The starting design is a 92-residue helical minibinder modelled against YpgQ, an uncharacterized protein from Bacillus subtilis.

Target sequence: MKELKQAEQIRTWVQSILTDESSGHDWHHVSRVADLAAYIGEKEKADLFIVETAALVHDLIDVKLPDTVRLSVSEVYDQLVFFGVGKENADRVIHIITRMSFRDRGKLAKEPLSIEGKAVQDADRLDAIGAVGIARAFMFAGAKGHGLYGDEQSAYAHFFHKLLRLKDMMNTDTARELAEERHNFMLQFVRQLEKDIPGIDAETS

Starting binder sequence: SVEEFRRELRRIIEEGGDPMVQLIPALTAAYRAARALGQETEELKRAWRRFRRRAIPETMRELADALRRVGERRGRERLVEGVEEIKRRYLN

The predicted pose of the binder on its target:
């Protein structure tokens, strides 16, 4: 009961932050990650409150968010405590989201993620692949002014640099199973691109 | 619009539940109405940022007050009425 109320407060708060337009890290992404993470966490017998909370707040500290939206680690912590999340649980959530942060990766990478953290990381990676991942990759390339193909910054190159590798980076068996279908869909898409655009990889070979 | 805000507020009131859970969507809907009317003053923008960063009674009151002042200054009676209803029900 207490945790259900806290989860509702956290969800509506995060939604209010991320629903506002054009950030690139929208509420829909976070909502999908939270749903996937909860599914993985249930199958992996993780603490679902920690999993869902960490998934909901994980992008709030992301450097890719505009400064007008992005929160500090301490701001996230203080709000969780205000909602009544105990200090120990808030510390567990902060531990997860800071180890997921790209900026802190070298410093914090030595400590393993909890099962809760693994579920959240796997869900975040799953949202980068499959049909959603394909769409997101091209939207990102368009926003950056990168082309469809023809150089190392292209959307096509991004599949090989990162997206097609994510299946093998899953932490949990549940996520590996989910990733298989999404990965295979991306392979079909990439193969079709190569048929439609002969020589698409000429500069990268 | 203000009309969409008033409908949203009625739905929130009818759903009931924990006042703190209801305050966040209610104030967000009011802010969106003010923005859609082109009423984003610097004061309102600052109150909105503080509210999003920390959704606590202090920032909720600041946002409600800023919304009220904008509504009064521009003669937006229905917006002001909605904000006053939020304050009365949830911010006493």
């Amino acid at each position: 009961m207490k945790e259900l109320k806290q989860a509702e407060q956290i969800r509506t708060w995060v939604q209010s932050i991320l629903t506002d337009e054009s950030s690139g890290h929208d509420w829909h992404h976070v909502s999908r990650v939270a749903d996937l993470a909860a599914y993985i966490g249930e199958k992996e017998k993780a603490d679902l409150f920690i999993v869902e909370t960490a998934a909901l707040v994980h992008d709030l500290i992301d450097v890719k968010l505009p400064d007008t939206v992005r929160l500090s680690v301490s701001e996230v912590y203080d709000q969780l405590v205000f909602f009544g999340v105990g200090k120990e649980n808030a510390d567990r959530v902060i531990h997860i989201i800071t180890r997921m942060s790209f900026r802190d990766r070298g410093k914090l990478a030595k400590e393993p993620l909890s099962i809760e953290g693994k579920a959240v990381q796997d869900a975040d990676r799953l949202d980068a692949i499959g049909a959603v991942g394909i769409a997101r990759a091209f939207m990102f390339a368009g926003a950056k002014g990168h082309g469809l193909y023809g150089d190392e910054q292209s959307a096509y190159a991004h599949f090989f640099h990162k997206l097609l590798r994510l299946k093998d980076m899953m932490n949990t068996d549940t996520a590996r199973e989910l990733a298989e279908e999404r990965h295979n869909f991306m392979l079909q898409f990439v193969r079709q691109l190569e048929k439609d655009i002969p020589g698409i990889d000429a500069e990268t070979s | 619009s203000v009309e969409e805000f008033r409908r949203e507020l009625r739905r929130i009131i009818e759903e009931g539940g924990d006042p703190m859970v209801q305050l966040i969507p209610a104030l967000t809907a009011a802010y969106r109405a003010a923005r859609a009317l082109g009423q984003e003053t610097e004061e309102l923008k600052r109150a909105w940022r503080r509210f999003r960063r920390r959704a606590i009674p202090e920032t909720m009151r600041e946002l409600a007050d800023a919304l009220r002042r904008v509504g009064e200054r521009r003669g937006r009676e229905r917006l002001v009425e909605g904000v006053e209803e939020i304050k009365r029900r949830y911010l006493n």

The binder's helix 2 lays V21 and I24 along the target helix carrying E8, Q9, T12 and W13. Salt bridges flank this patch, from binder D18 to target K5 and from binder R35 to target D20. The end of binder helix 3 and the following loop reach another target helix, bearing E75, Q79 and F82.

All structures and outcomes here come from computation, and no affinity has been measured. Each step changes the parent sequence, meaning the best design so far, and is compared with it.

## Step 1: R54S and I56R

Both changes fall in the loop after helix 3. Binder R54 touches target D78 and hydrogen-bonds to Q79, while binder I56 rests against target F82.

The pair is predicted to improve binding and enters the parent sequence. S54 only grazes Q79, and R56 keeps the F82 contact. The old R54 interactions seem dispensable, but the contacts do not explain the gain, and neither change is tested alone.

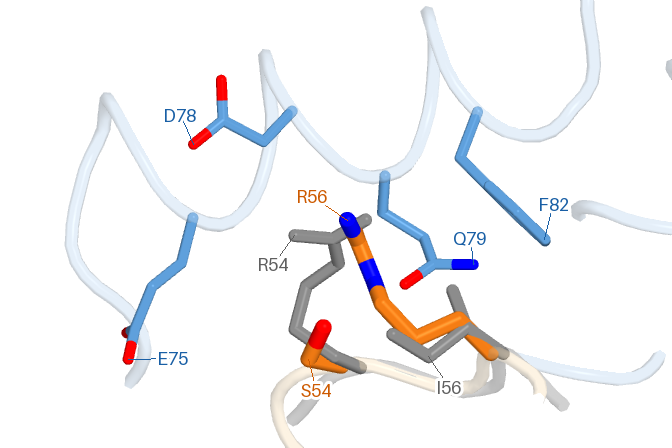
R54S and I56R near target E75, D78, Q79 and F82, with old side chains gray, new ones orange and target residues blue. Each close-up shows one of several predicted models, with close polar atoms joined by dashes; the text goes by what most predictions agree on, which may be fewer bonds.

## Step 2: I24V and R52N

In helix 2, I24 touches target T12, W13 and F83. In helix 3, R52 lies against target I17 and makes backbone hydrogen bonds with W13 and T68.

These changes are predicted to impair binding and are dropped. V24 reaches only T12, and N52 loses the T68 bond while gaining one to target S16. Shorter side chains may fill the interface less well, though either change could be responsible.

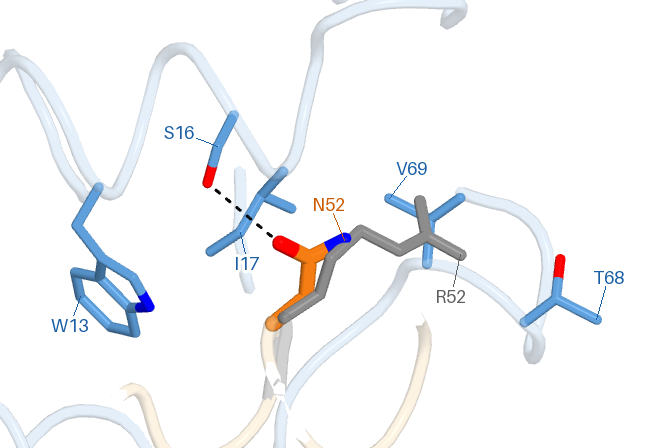
R52N beside target W13, S16, I17, T68 and V69.

## Step 3: I24P, R52Y and A55F

I24 and R52 start with the same contacts as before. Loop residue A55 hydrogen-bonds through its backbone to target Q79.

Predicted binding is about the same, so the parent sequence stays. P24 touches only T12, Y52 adds target V69 and L71, and F55 spreads over target T12, W13, Q79 and F83. The new rings may compensate for packing lost at position 24.

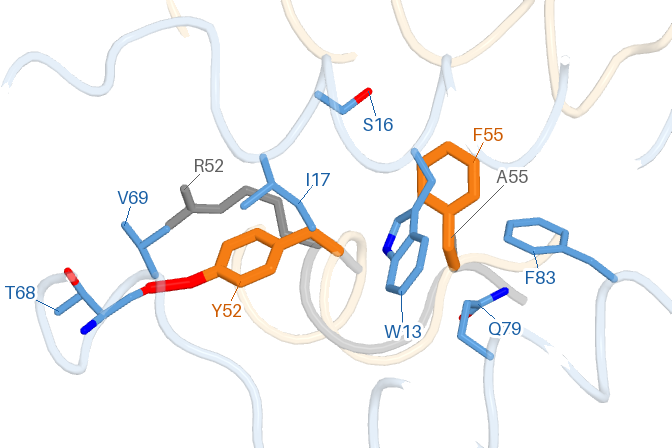
R52Y and A55F among target W13, I17, V69, Q79 and F83.

## Step 4: R56K

Loop residue R56, which leans on target F82, becomes lysine.

The swap leaves predicted binding essentially unchanged and is not kept. K56 still meets F82, probably because both side chains offer a hydrocarbon stem and a positive tip, features that suit an aromatic ring.

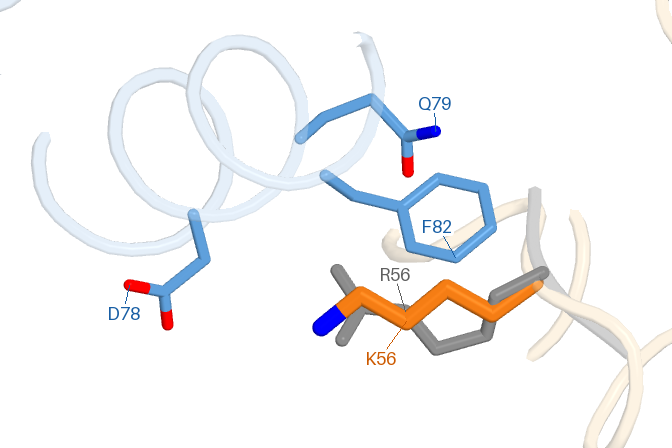
R56K near target D78, Q79 and F82.

## Step 5: V21N

V21, in helix 2, sits against target E8 and Q9.

Asparagine here is predicted to impair binding greatly, and valine stays. N21 hydrogen-bonds to Q9 but loses E8, while binder D18 loses its own bond to Q9. The amide probably repays neither the lost nonpolar packing nor the cost of shedding water, and asparagine also suits helices poorly.

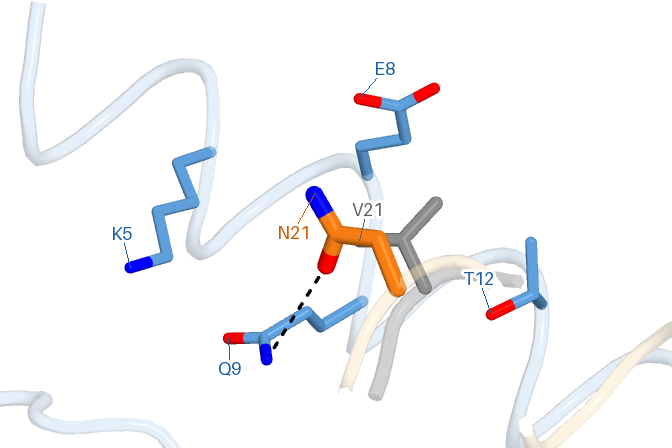
V21N facing target K5, E8, Q9 and T12.

## Step 6: R53A

At the end of helix 3, R53 forms a salt bridge with target E75 and a hydrogen bond to the backbone of target R70.

Trimming it to alanine is predicted to improve binding, and the change is carried forward. A53 still touches E75 but makes neither polar interaction. The contacts do not explain the gain; alanine's preference for helices could contribute.

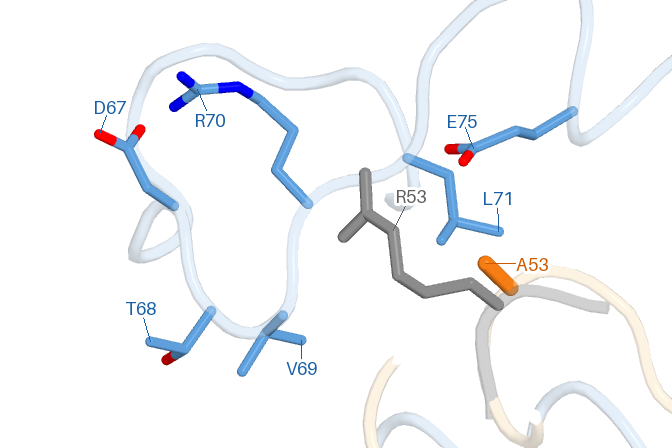
R53A beside target E75 and the loop from D67 to L71.

## Step 7: M20L, P25R and A53R

In helix 2, M20 touches target F82 and P25 touches target T12. A53, next to target E75, returns to arginine.

Together they are predicted to improve binding greatly, and all three join the parent sequence. L20 settles against target Q9 and F83, and R25 keeps T12. R53 regains the E75 salt bridge and bonds to the target backbone at D67 and R70. Binder V21 and I24 also pick up T12 and F83, respectively.

Leucine may fit better, and replacing proline may let helix 2 sit more snugly. No change is isolated, although step 6 makes R53 alone an unlikely explanation.

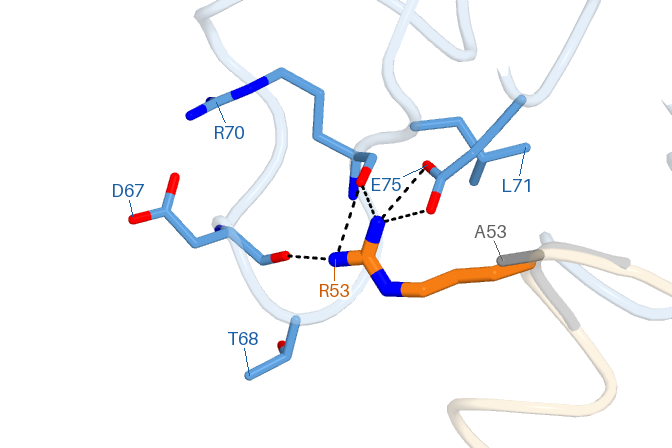
A53R near target D67, T68, R70, L71 and E75.

## Step 8: D18W and F51D

Loop residue D18 forms a salt bridge with target K5 and hydrogen-bonds to Q9. F51, in helix 3, only brushes target W13 and S16.

Little difference in binding is predicted, and neither change is kept. W18 lies against target K5 and E8 and hydrogen-bonds to E8, perhaps offsetting the lost salt bridge. D51 makes no lasting contact with the target.

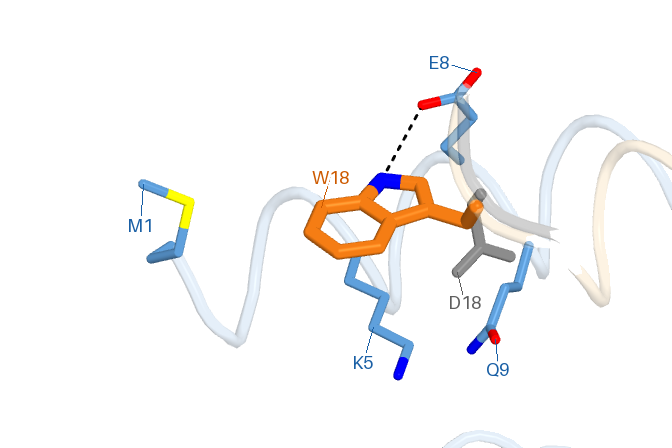
D18W beside target M1, K5, E8 and Q9.

## Step 9: W48L

W48, in helix 3, makes only a glancing contact with target S16.

With leucine, predicted binding holds level, and the parent sequence is retained. L48 has no consistent target partner, while binder R52 rearranges its contacts. The large ring appears to add little at this edge of the interface.

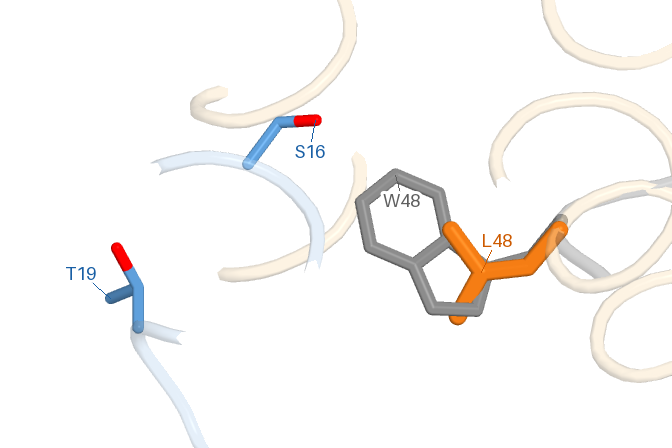
W48L near target S16 and T19.

## Step 10: L20F

L20, in helix 2, nestles against target Q9 and F83.

The change is predicted to be neutral for binding, so leucine remains. F20 meets target F82 instead, and binder I24 loses F83. This aromatic patch seems to accept more than one hydrophobic shape.

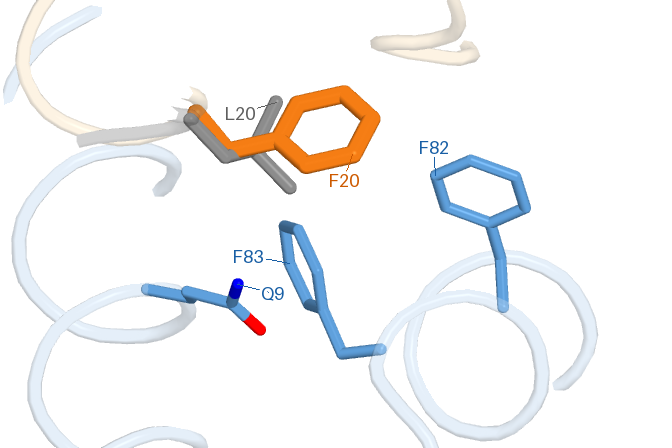
L20F with target Q9, F82 and F83.

## Step 11: W48L and A55P

W48 skims target S16, and the backbone of loop residue A55 bonds to target Q79.

Predicted binding hardly moves, and the pair is set aside. L48 again lacks a stable contact. P55 preserves the backbone bond and touches target W13 and Q79, suggesting that the loop accommodates proline's rigid ring.

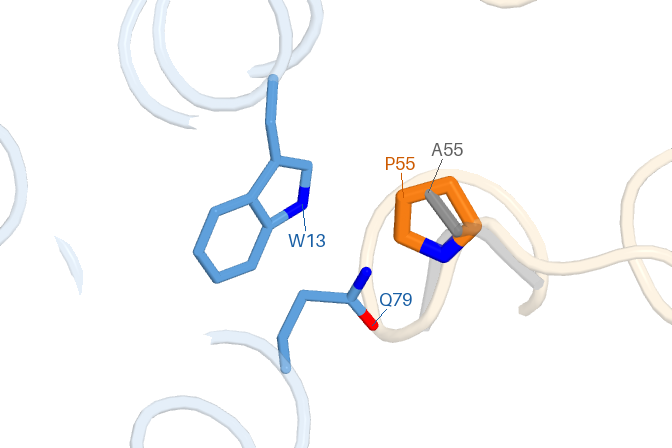
A55P beside target W13 and Q79.

## Step 12: D18E and I24L

Binder D18 pairs with target K5 and Q9, while binder I24 rests on target T12 and F83.

These conservative changes have no clear effect on predicted binding and are not adopted. E18 keeps both the salt bridge and the hydrogen bond. L24 holds T12 and trades F83 for target W13. Preserving charge and nonpolar bulk probably suffices.

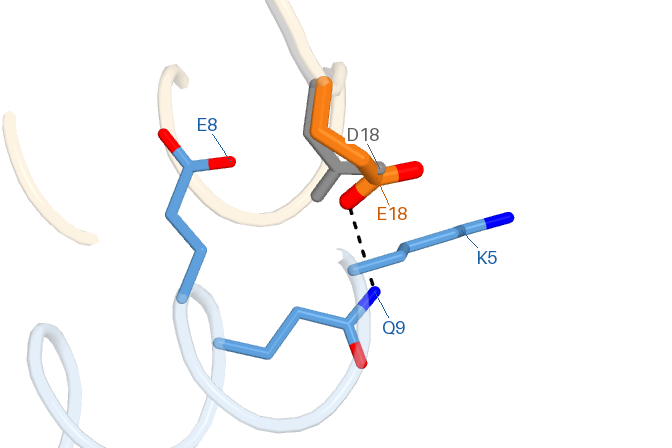
D18E near target K5, E8 and Q9.

## Step 13: R35H and S54H

R35, in helix 2, forms a salt bridge with target D20. Loop residue S54 scarcely reaches target Q79.

Binding is predicted to stay much as it is, and the parent sequence stands. H35 hydrogen-bonds to target E21, and H54 touches target E75. Binder R52 takes up a salt bridge with D20, which may cushion the loss of R35.

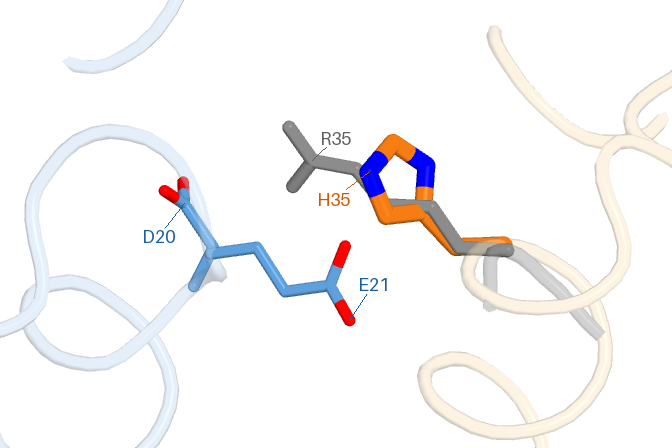
R35H beside target D20 and E21.

## Step 14: I24S and W48L

I24 presses on target T12 and F83 from helix 2, while W48 lightly touches target S16 from helix 3.

The combination is predicted to impair binding severely and is discarded. S24 only grazes T12 and S16, and L48 has no regular partner. Binder L20 also loses target Q9 and F83, and binder R25 loses T12. Since W48L alone is neutral in step 9, I24S is the likely cause: a small polar residue probably cannot hold this hydrophobic cluster together.

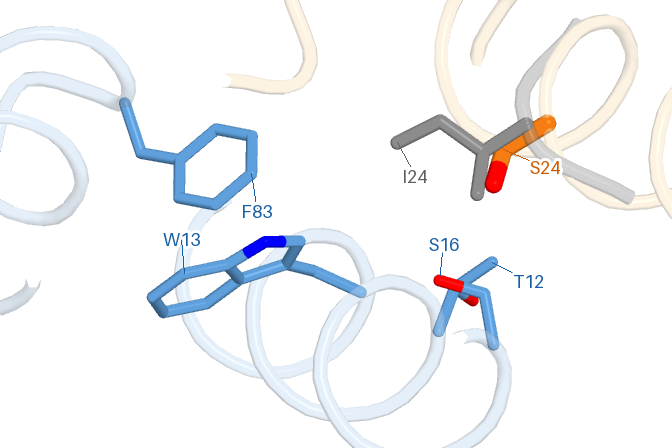
I24S facing target T12, W13, S16 and F83.

## Step 15: A36E, E62D and R78E

These binder residues lie in helices 2, 4 and 5, respectively, and none has a persistent target contact.

No appreciable shift in binding is predicted, and the changes are left out. The replacements also stay clear of the target, which likely explains why the added negative charge matters little.

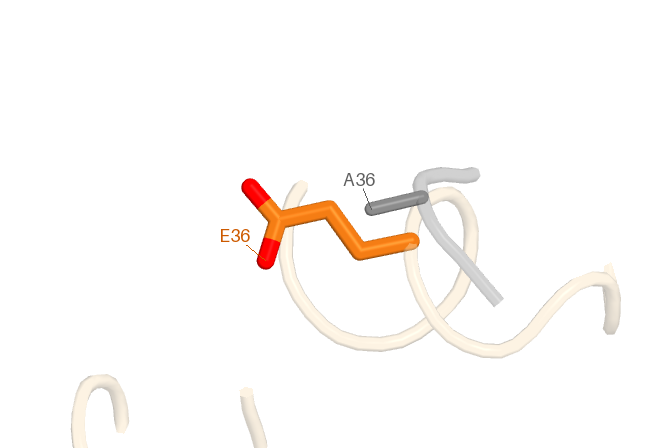
A36E, with no target residue close enough to be drawn.

## The resulting design

The best design overall comes from step 7 and is predicted to bind far better than the start. It carries M20L, P25R, R54S and I56R, with the original R53 restored, and its interface is modelled with confidence.

Final binder sequence: SVEEFRRELRRIIEEGGDPLVQLIRALTAAYRAARALGQETEELKRAWRRFRRSARPETMRELADALRRVGERRGRERLVEGVEEIKRRYLN

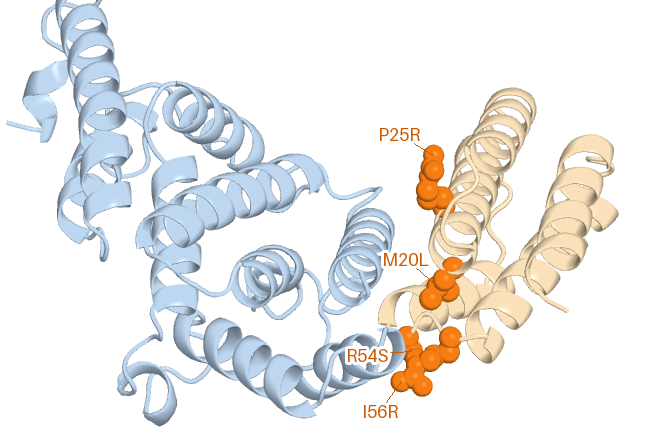
The final complex, with the target pale blue, the binder pale orange and side chains that differ from the start as orange spheres.

The predictions favor nonpolar side chains at binder positions 20, 21 and 24, covering target E8, Q9, T12 and F83. Leucine or phenylalanine serves at 20, valine at 21, and isoleucine or leucine at 24. Small polar residues at 21 and 24 are the main thing to avoid, and shortening 24 and 52 together is also disfavored. Arginine replacing proline at 25, like the S54 and R56 pair, is supported only in combination.

Around that core, the models favor a large residue at binder 52 reaching target I17 and V69, a backbone hydrogen bond from 55 to target Q79, and arginine or lysine at 56 against target F82. Salt bridges from binder 18, 35 and 53 line the edges, but none appears essential, so the nonpolar core is the part most worth preserving.